# Binder Notebook: A Minibinder Against an Asp23/Gls24 Family Protein

Target: Asp23/Gls24 family envelope stress response protein, from Coriobacteriales (possibly one domain of it).

Target sequence: MADDIQIDGFSISNNVLASIVTVAAEKVDGVAYVNGHNVATSLITMFTARPTVTDDTVTCEVMDGKLDITLPVAVFFGFTFPEVAEDIREAVCEAIETQVGVGVNAVNIRIDDLIFPKE

Starting binder sequence: SPVRKKLTKEERDILFKFLKKNPKIRKEVEFINYMMIKMETFEEARIAYILSVRLIESVKDPEAKEIIKIYLEANFEFAVVQLLKKHGFKVPNQ

Structure prediction before any mutation:
Amino acid sequence: MADDIQIDGFSISNNVLASIVTVAAEKVDGVAYVNGHNVATSLITMFTARPTVTDDTVTCEVMDGKLDITLPVAVFFGFTFPEVAEDIREAVCEAIETQVGVGVNAVNIRIDDLIFPKE
Amino acid sequence: SPVRKKLTKEERDILFKFLKKNPKIRKEVEFINYMMIKMETFEEARIAYILSVRLIESVKDPEAKEIIKIYLEANFEFAVVQLLKKHGFKVPNQ
């Protein structure tokens, strides 16, 4: 069973929240992809005793009945990082409030990769 | 004065047309932005800043120069905040 998040007496799958967030973010101009949870990478990091590449995946935490969301993303060259980050935050907040019905306290965007489109 | 954070569609089109005509400058902009994303130390941030300033100064076309300046400055500010977070500093959400 995937870890669930408790909000106002409801239990919501972390995987469902991550999927909603990912779909919303990937519709934003300038976003190449949102990093997903990589189980194999996590196991390799654990067994090799290397510094964890922490937050490779979407995370959602509850703070005072609202969500704190962290998204690692890859962006296309030519879009400014703050523009893409603000657009992602707006899209994610709208999606969570509309589809889940809870407030969002923070959306923290981490840009981990830059994708150069072919000409 | 505050740093601009966005390019318009027209400015983005101008940027791409300029970089297509100037592949050496394109490679330099690409490298600097990649460095901003991957930097782990504040010395690397200092290097990225210096390279940005030098590149902007080297661009002769005044319109392209201004657009590249906006692009690099906006990305550098974001990248420095991201670097601070990697080192455990408390920073505003972005």

Structures and effects on binding alike were computed by a model; none was measured in the laboratory.

## 1. F16Y with N75S

The first design carried two substitutions in the binder: F to Y at position 16 and N to S at position 75. F16, on helix 1, packed on F77 and G78 of the target. N75, on helix 4, packed on target F81 and hydrogen-bonded to its backbone.

In silico, F16Y with N75S should not alter affinity for the target, so the starting design stayed the running best. Y16 kept the old packing, reached target P117 and added a hydrogen bond to the backbone of F77. S75 kept both of N75's contacts. Y is still a large aromatic residue and S is still polar, which probably explains why so little changed.

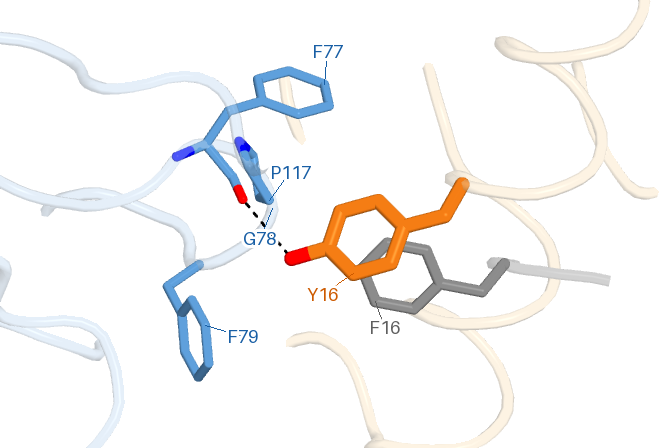
Close-up of F16Y with target residues F77, G78, F79 and P117; the old side chain is gray, the new one orange and the target blue. The close-ups each come from a single predicted structure, whose polar contacts are dashed; some don't hold up in repeat predictions, and the text doesn't count them.

## 2. F78D

This design changed F to D at position 78, on the binder's helix 4. F78 packed on F81, P82, A85 and I111, a largely hydrophobic patch of the target.

Taken alone, the F78D variant may well bind the target less tightly than the running best, which was therefore kept. D78 still touched F81 and P82 but no longer reached A85 or I111, and nearby Q82 of the binder lost its hydrogen bond to the backbone of I111. The likely reason is that a small, charged side chain replaces a greasy aromatic ring poorly on such a surface.

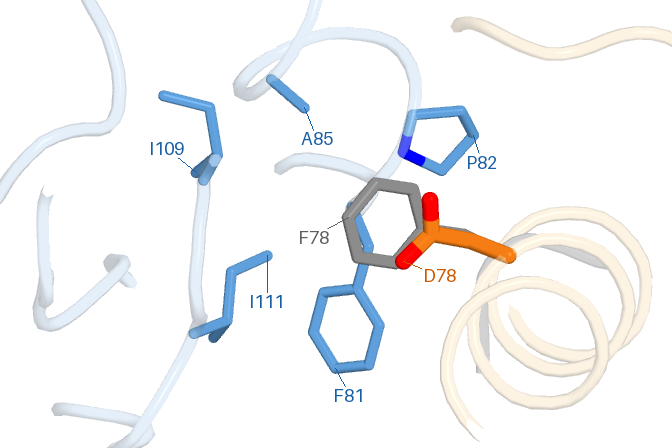
Close-up of F78D with target residues F81, P82, A85, I109 and I111.

## 3. R12E with Q94M

Two binder positions changed: R to E at 12, on helix 1, and Q to M at 94, in the C-terminal loop. R12 packed on target G78 and F79 and formed a salt bridge with target E83. Q94 made only marginal contact with A85 and I109.

Under R12E with Q94M, the predicted affinity of this binder moved sharply downward, and the running best was unchanged. E12 now sat near target E83, acid facing acid, while M94 formed a hydrogen bond through its own backbone to target R89. Binder F16 also lost its packing on F77. Repulsion between the two acids is a plausible cause, though this pair alone could not separate the two substitutions.

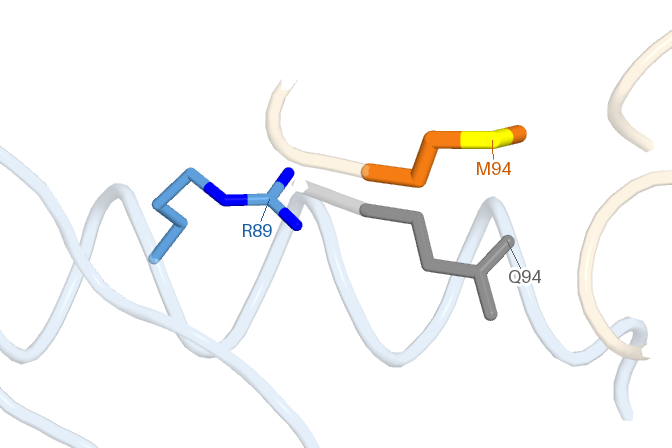
Close-up of Q94M with target residue R89.

## 4. Q94N

Position 94 was then tried by itself, Q to N. The running best still had Q94, with its slight contact to target A85 and I109.

The Q94N variant should bind the target as well as the running best, by prediction; the running best stayed in place. N94 made the same kind of backbone hydrogen bond to target R89 that M94 had made. Because the binder's backbone makes that bond, the side chain probably matters little to it.

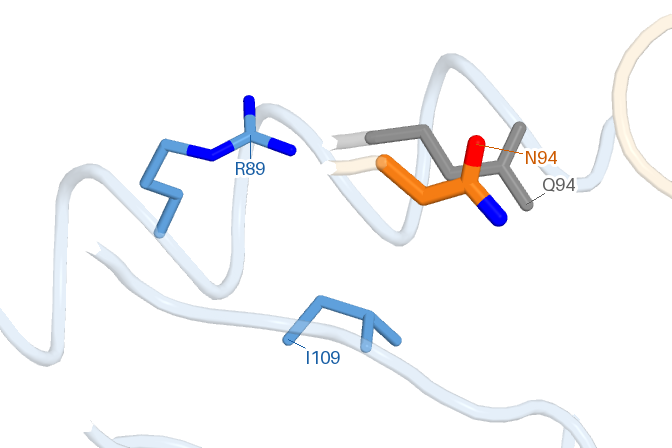
Close-up of Q94N with target residues R89 and I109.

## 5. F16N with F78S

Both substitutions replaced an aromatic residue of the binder with a small polar one: F to N at position 16 and F to S at position 78. F16 packed on target F77 and G78; F78 covered F81, P82, A85 and I111.

In silico, F16N with F78S should lower affinity for the target by a large margin. The running best was kept. The model did not settle on a reliable placement for this variant, so no new contacts can be described. Losing two large hydrophobic side chains together is a likely cause, but their shares cannot be divided.

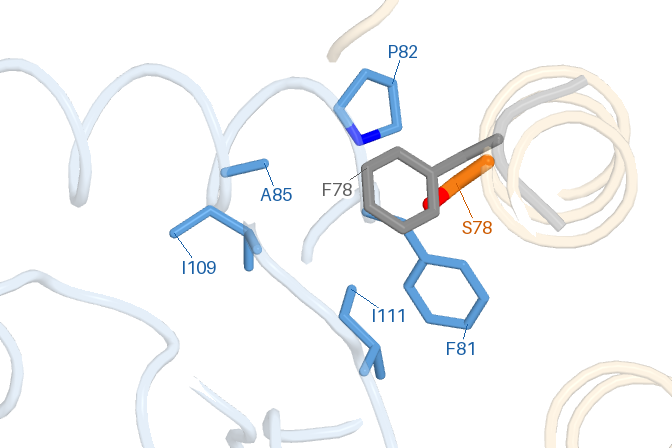
Close-up of F78S, with the variant laid onto the earlier design's pose, and target residues F81, P82, A85, I109 and I111.

## 6. I37N

This design changed I to N at position 37, on the binder's helix 2. I37 packed on target F81, I111, D112, D113 and L114.

Taken alone, the I37N variant may well bind the target less tightly than the running best, which was not replaced. N37 kept F81 and I111 but lost the rest. Around it, binder K38 lost its hydrogen bond to the backbone of D112, and Y71 lost its bond to the backbone of G78. New contacts elsewhere, including K20 with target E119, evidently did not compensate. A polar amide is probably a poorer match than I for the hydrophobic part of this site.

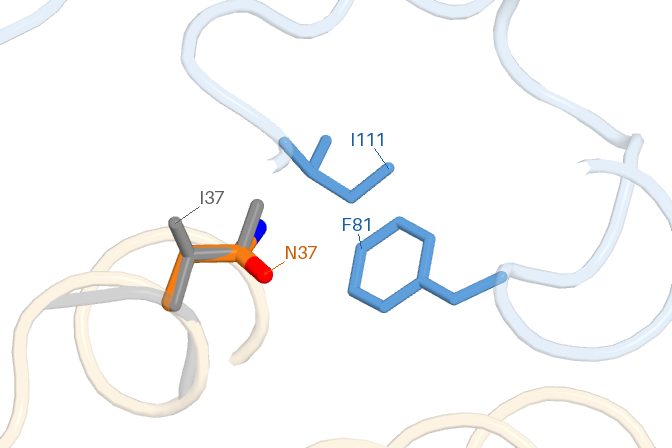
Close-up of I37N, with the old binder laid onto the new pose, and target residues F81 and I111.

## 7. K85T

Here K became T at position 85, near the end of the binder's helix 4. K85 hydrogen-bonded to target N108.

Under K85T, the predicted affinity of this binder did not move, and the running best stayed as it was. T85 had no lasting contact with the target. Elsewhere, the salt bridge between binder R12 and target E83 also disappeared. The shorter side chain probably cannot span the gap to N108, and that bond seems to have contributed little.

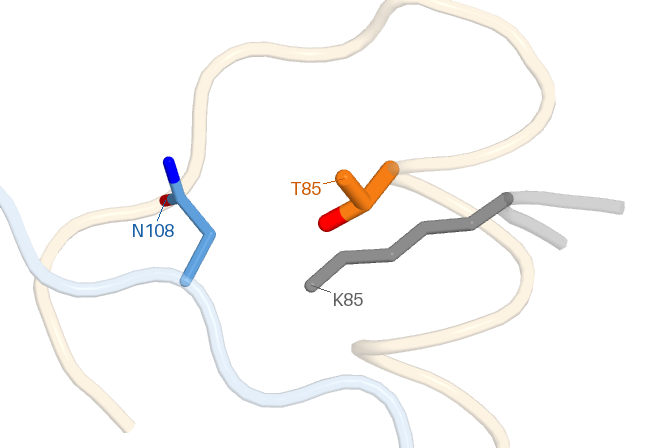
Close-up of K85T with target residue N108.

## 8. K6R

The substitution was K to R at position 6, in the binder's N-terminal loop. K6 packed on target E83, close to other acidic residues.

The K6R variant should bind the target more tightly than the running best, according to the prediction. It became the new running best, and R6 was carried forward. R6 kept its packing on E83 and formed salt bridges with target E86 and D87. Next to it, binder L7 gained a backbone hydrogen bond to E83. Both K and R are positively charged, but R's longer, broader charged group probably engaged this acidic cluster better.

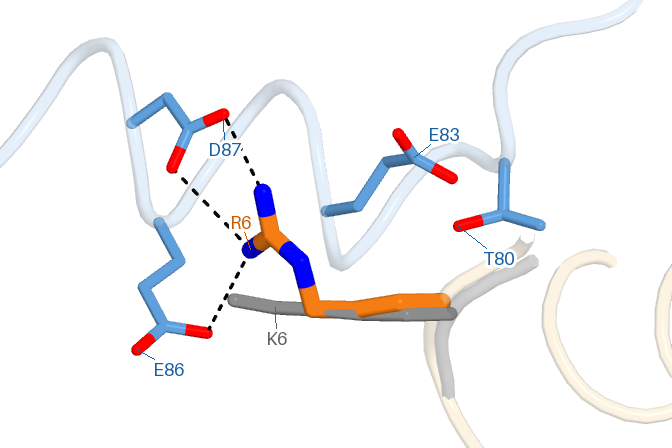
Close-up of K6R with target residues T80, E83, E86 and D87.

## 9. L19P

With R6 in place, L was changed to P at position 19, on the binder's helix 1. L19 packed on target F77.

In silico, L19P should not alter affinity for the target; the K6R design remained the running best. P19 made no stable contact with the target, while binder L15 now packed on F77 and may have made up for the loss. P often disturbs helices, so the contacts do not fully explain this tolerance.

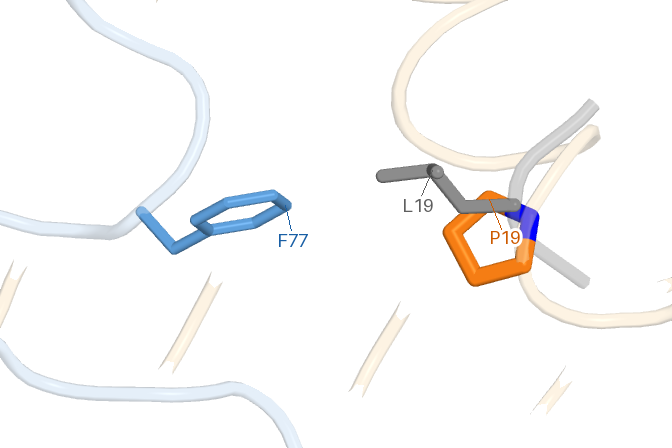
Close-up of L19P with target residue F77.

## 10. L7Q with E30D

This design combined L to Q at position 7, in the N-terminal loop, with E to D at position 30, on helix 2. In the running best, L7 made a backbone hydrogen bond to target E83, and E30 packed on target F77 and F116.

Taken together, L7Q with E30D may well bind the target far less tightly than the running best, which was retained. Q7 kept the backbone bond and packed on target T80. D30 held on to F116 but lost F77, as expected of a shorter side chain. Binder Q82 also lost its packing on R110 and I111. These changes seem too modest for so large a predicted drop, and neither substitution can be singled out.

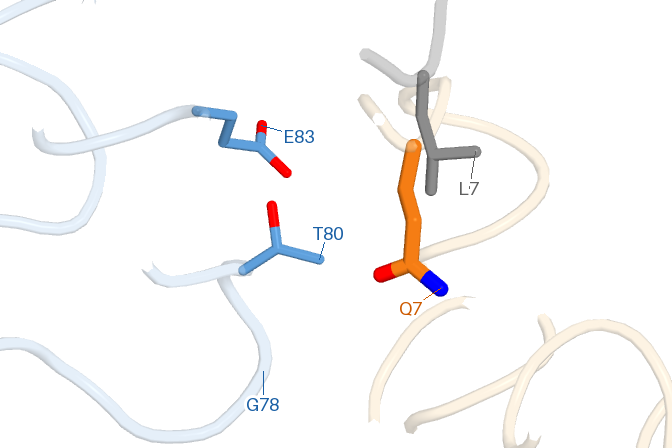
Close-up of L7Q with target residues G78, T80 and E83.

## 11. A74S with Q94Y

The substitutions were A to S at position 74, on the binder's helix 4, and Q to Y at position 94. A74 packed on target T80 and P82; Q94 in the running best made a backbone hydrogen bond to target R89.

Under A74S with Q94Y, the predicted affinity of this binder stayed level. The running best did not change. S74 kept P82 but lost T80. Y94 kept the backbone bond to R89 and added packing on P82. The larger ring probably gave 94 its extra contact, but with no visible predicted benefit for the pair.

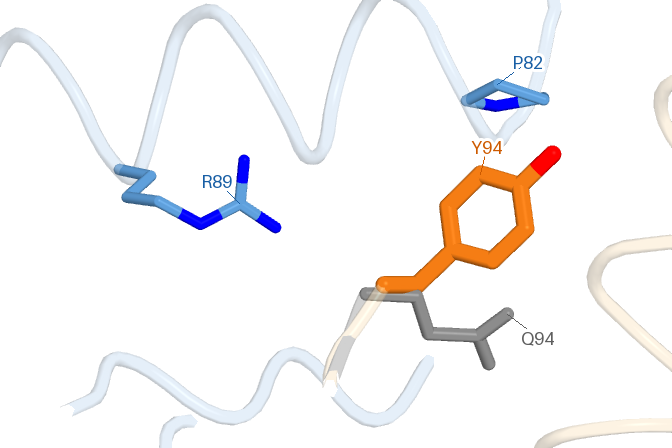
Close-up of Q94Y with target residues P82 and R89.

## 12. K38L with F78W

Here K became L at position 38, on the binder's helix 2, and F became W at position 78, on helix 4. K38 hydrogen-bonded to the backbone of target D112; F78 packed on F81, P82, A85 and I111.

The K38L with F78W variant should bind the target more tightly than the running best, by prediction. It took over as the running best, with L38 and W78 both carried forward. L38 packed on target F47, and W78 kept all of F78's contacts. Binder Y34 gained packing on L43 and hydrogen bonds to D113 and to the backbone of L114. Added hydrophobic surface is a plausible reason, but the pair does not show which substitution mattered more.

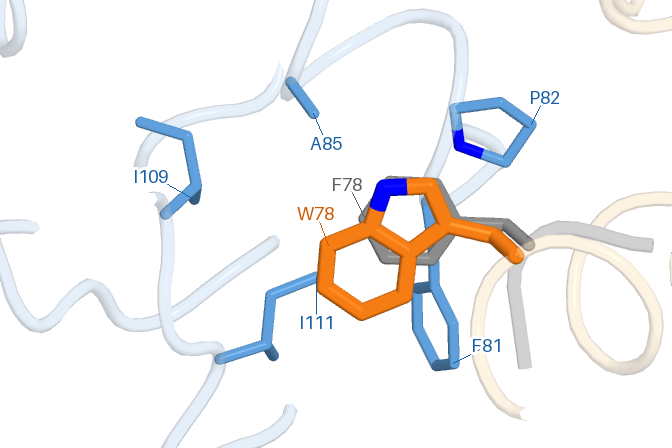
Close-up of F78W with target residues F81, P82, A85, I109 and I111.

## 13. N33L with Y34R

Two neighbors on the binder's helix 2 changed: N to L at position 33 and Y to R at position 34. N33 packed on target F81 and L114. Y34 packed on L43, L114 and F116, with hydrogen bonds to D113 and to the backbone of L114.

In silico, N33L with Y34R should leave affinity for the target unaltered, and the running best held. L33 packed on F77 and L114. R34 formed a salt bridge with D113 and kept the bond to the backbone of L114, but gave up Y34's packing. The new charge pairing may have offset that loss.

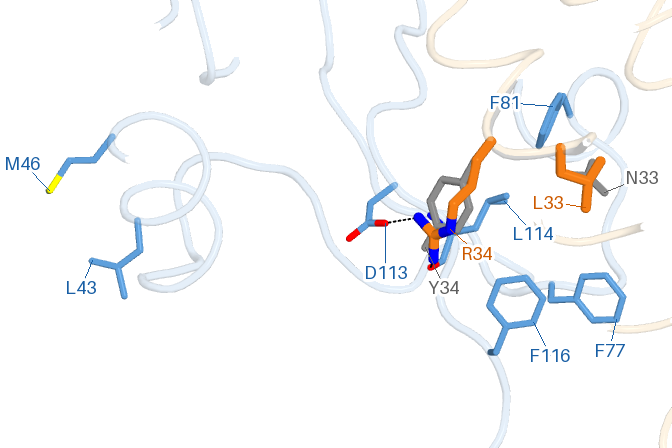
Close-up of Y34R and N33L with target residues L43, M46, F77, F81, D113, L114 and F116.

## 14. V29A with E44D

This design changed V to A at position 29, on the binder's helix 2, and E to D at position 44, on helix 3. V29 packed on target F77, and E44 formed a salt bridge with target R50.

Taken together, V29A with E44D may well bind the target as tightly as the running best, which was kept. A29 still packed on F77 and D44 still bridged to R50, although binder E40 lost its own bridge to R50. Both replacements were smaller but similar in character, which probably explains the tolerance.

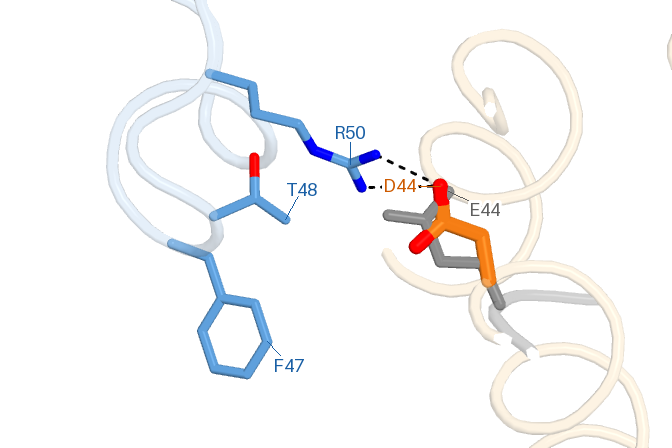
Close-up of E44D with target residues F47, T48 and R50.

## 15. W78Q with Q82R

Both substitutions lay on the binder's helix 4: W to Q at position 78 and Q to R at position 82. W78 packed on target F81, P82, A85 and I111; Q82 had only a faint contact with I109.

Under W78Q with Q82R, the predicted affinity of this binder moved far downward, leaving the running best in place. Q78 kept F81 and P82 but lost A85 and I111, while R82 found no lasting contact. Replacing a large aromatic side chain with a polar one is the likelier cause, though the pair was not separated.

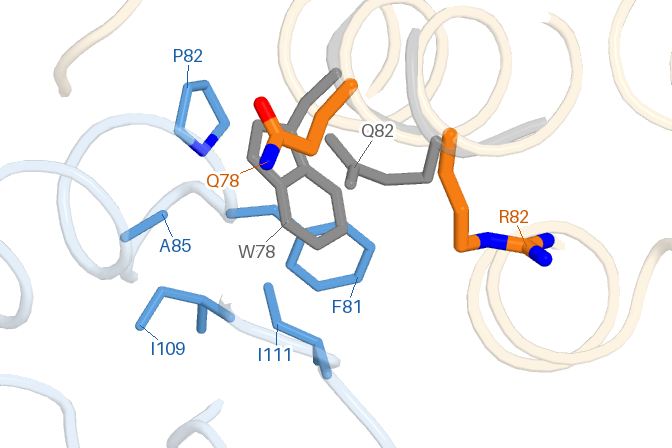
Close-up of W78Q and Q82R with target residues F81, P82, A85, I109 and I111.

## 16. N75S

N to S at position 75 was now tried by itself. N75 packed on target F81 and hydrogen-bonded to its backbone.

The N75S variant should bind the target as well as the running best, on the model's evidence, so nothing was carried forward. S75 preserved both contacts. Binder Y71 lost its hydrogen bond to the backbone of G78 but packed on F79, and M36 gained packing on F81. A small polar side chain was apparently enough here.

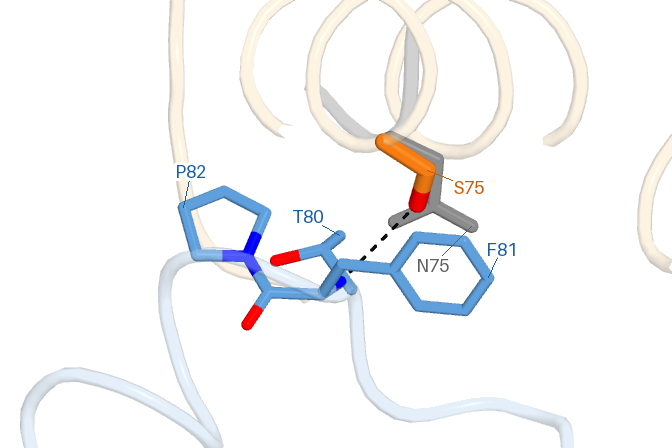
Close-up of N75S with target residues T80, F81 and P82.

## 17. K5D with E44D

The substitutions were K to D at position 5, in the binder's N-terminal loop, and E to D at position 44. K5 packed on target P82 and made a backbone hydrogen bond to T80; E44 bridged to target R50.

In silico, K5D with E44D should not alter affinity for the target, and the running best stood. D5 kept both of K5's contacts. D44 lost its hold on R50, E40 lost its bridge there too, and L7 lost its backbone bond to E83. The contacts that D5 kept may explain part of this tolerance; the lost ones apparently counted for little.

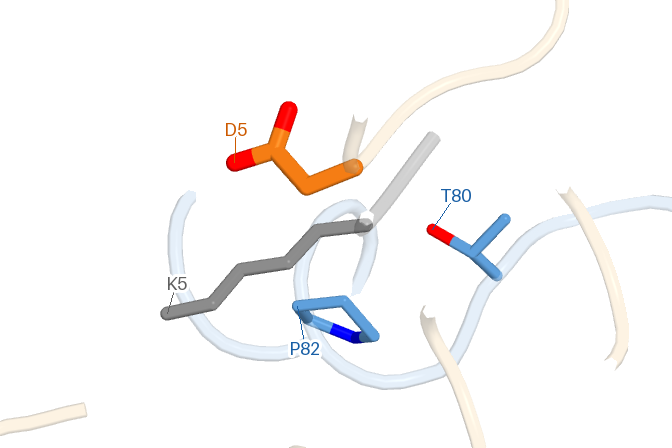
Close-up of K5D with target residues T80 and P82.

## Final design

The overall best was the design carrying K6R, K38L and F78W. Its predicted affinity was far better than that of the starting design, and its modelled interface was confident.

Final binder sequence: SPVRKRLTKEERDILFKFLKKNPKIRKEVEFINYMMILMETFEEARIAYILSVRLIESVKDPEAKEIIKIYLEANFEWAVVQLLKKHGFKVPNQ

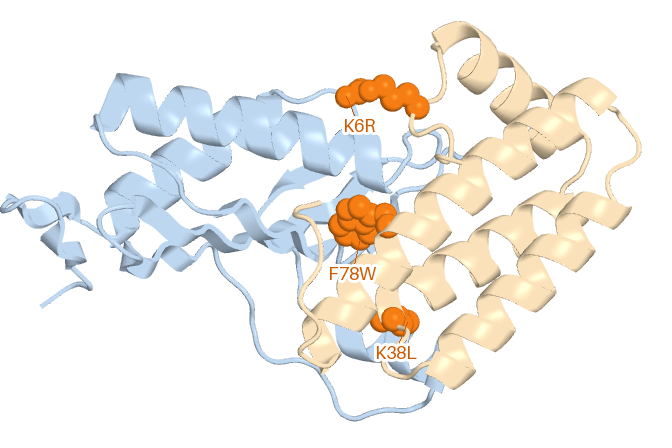
The whole final complex, with the target pale blue, the binder pale orange and the side chains that differ from the start shown as orange spheres.

## What this target wants from a binder

The predictions favored a large aromatic residue at binder position 78, over target F81, P82, A85 and I111. D was worse there by itself, and S and Q appeared in pairs that fell far. W came with a gain, but alongside K38L, so its own share is unknown. Position 37 favored hydrophobic I over N. At 38, L was compatible with improvement and reached target F47.

The acidic cluster at E83, E86 and D87 favored a positive charge, with R at position 6 predicted better than K. An acid at position 12 is best avoided: R12E fell far together with Q94M, and other changes at 94 made no difference. Losing R12's salt bridge to E83 was tolerated in other designs, so placing an acid there looks more harmful than losing that bond.

Position 16 accepted Y in place of F; N appeared only in a pair that fell far. Position 75 accepted S, and 94 and 85 were also permissive. P at 19 was tolerated, but that is weak grounds for placing P in a helix. The paired designs at 5, 29, 33, 34, 44 and 74 suggested tolerance without testing each position alone. L7Q with E30D remains a warning without a clear culprit. Overall, the predictions favored keeping the hydrophobic center at 37 and 78, matching the acidic edge with R, and leaving the more tolerant positions for other needs.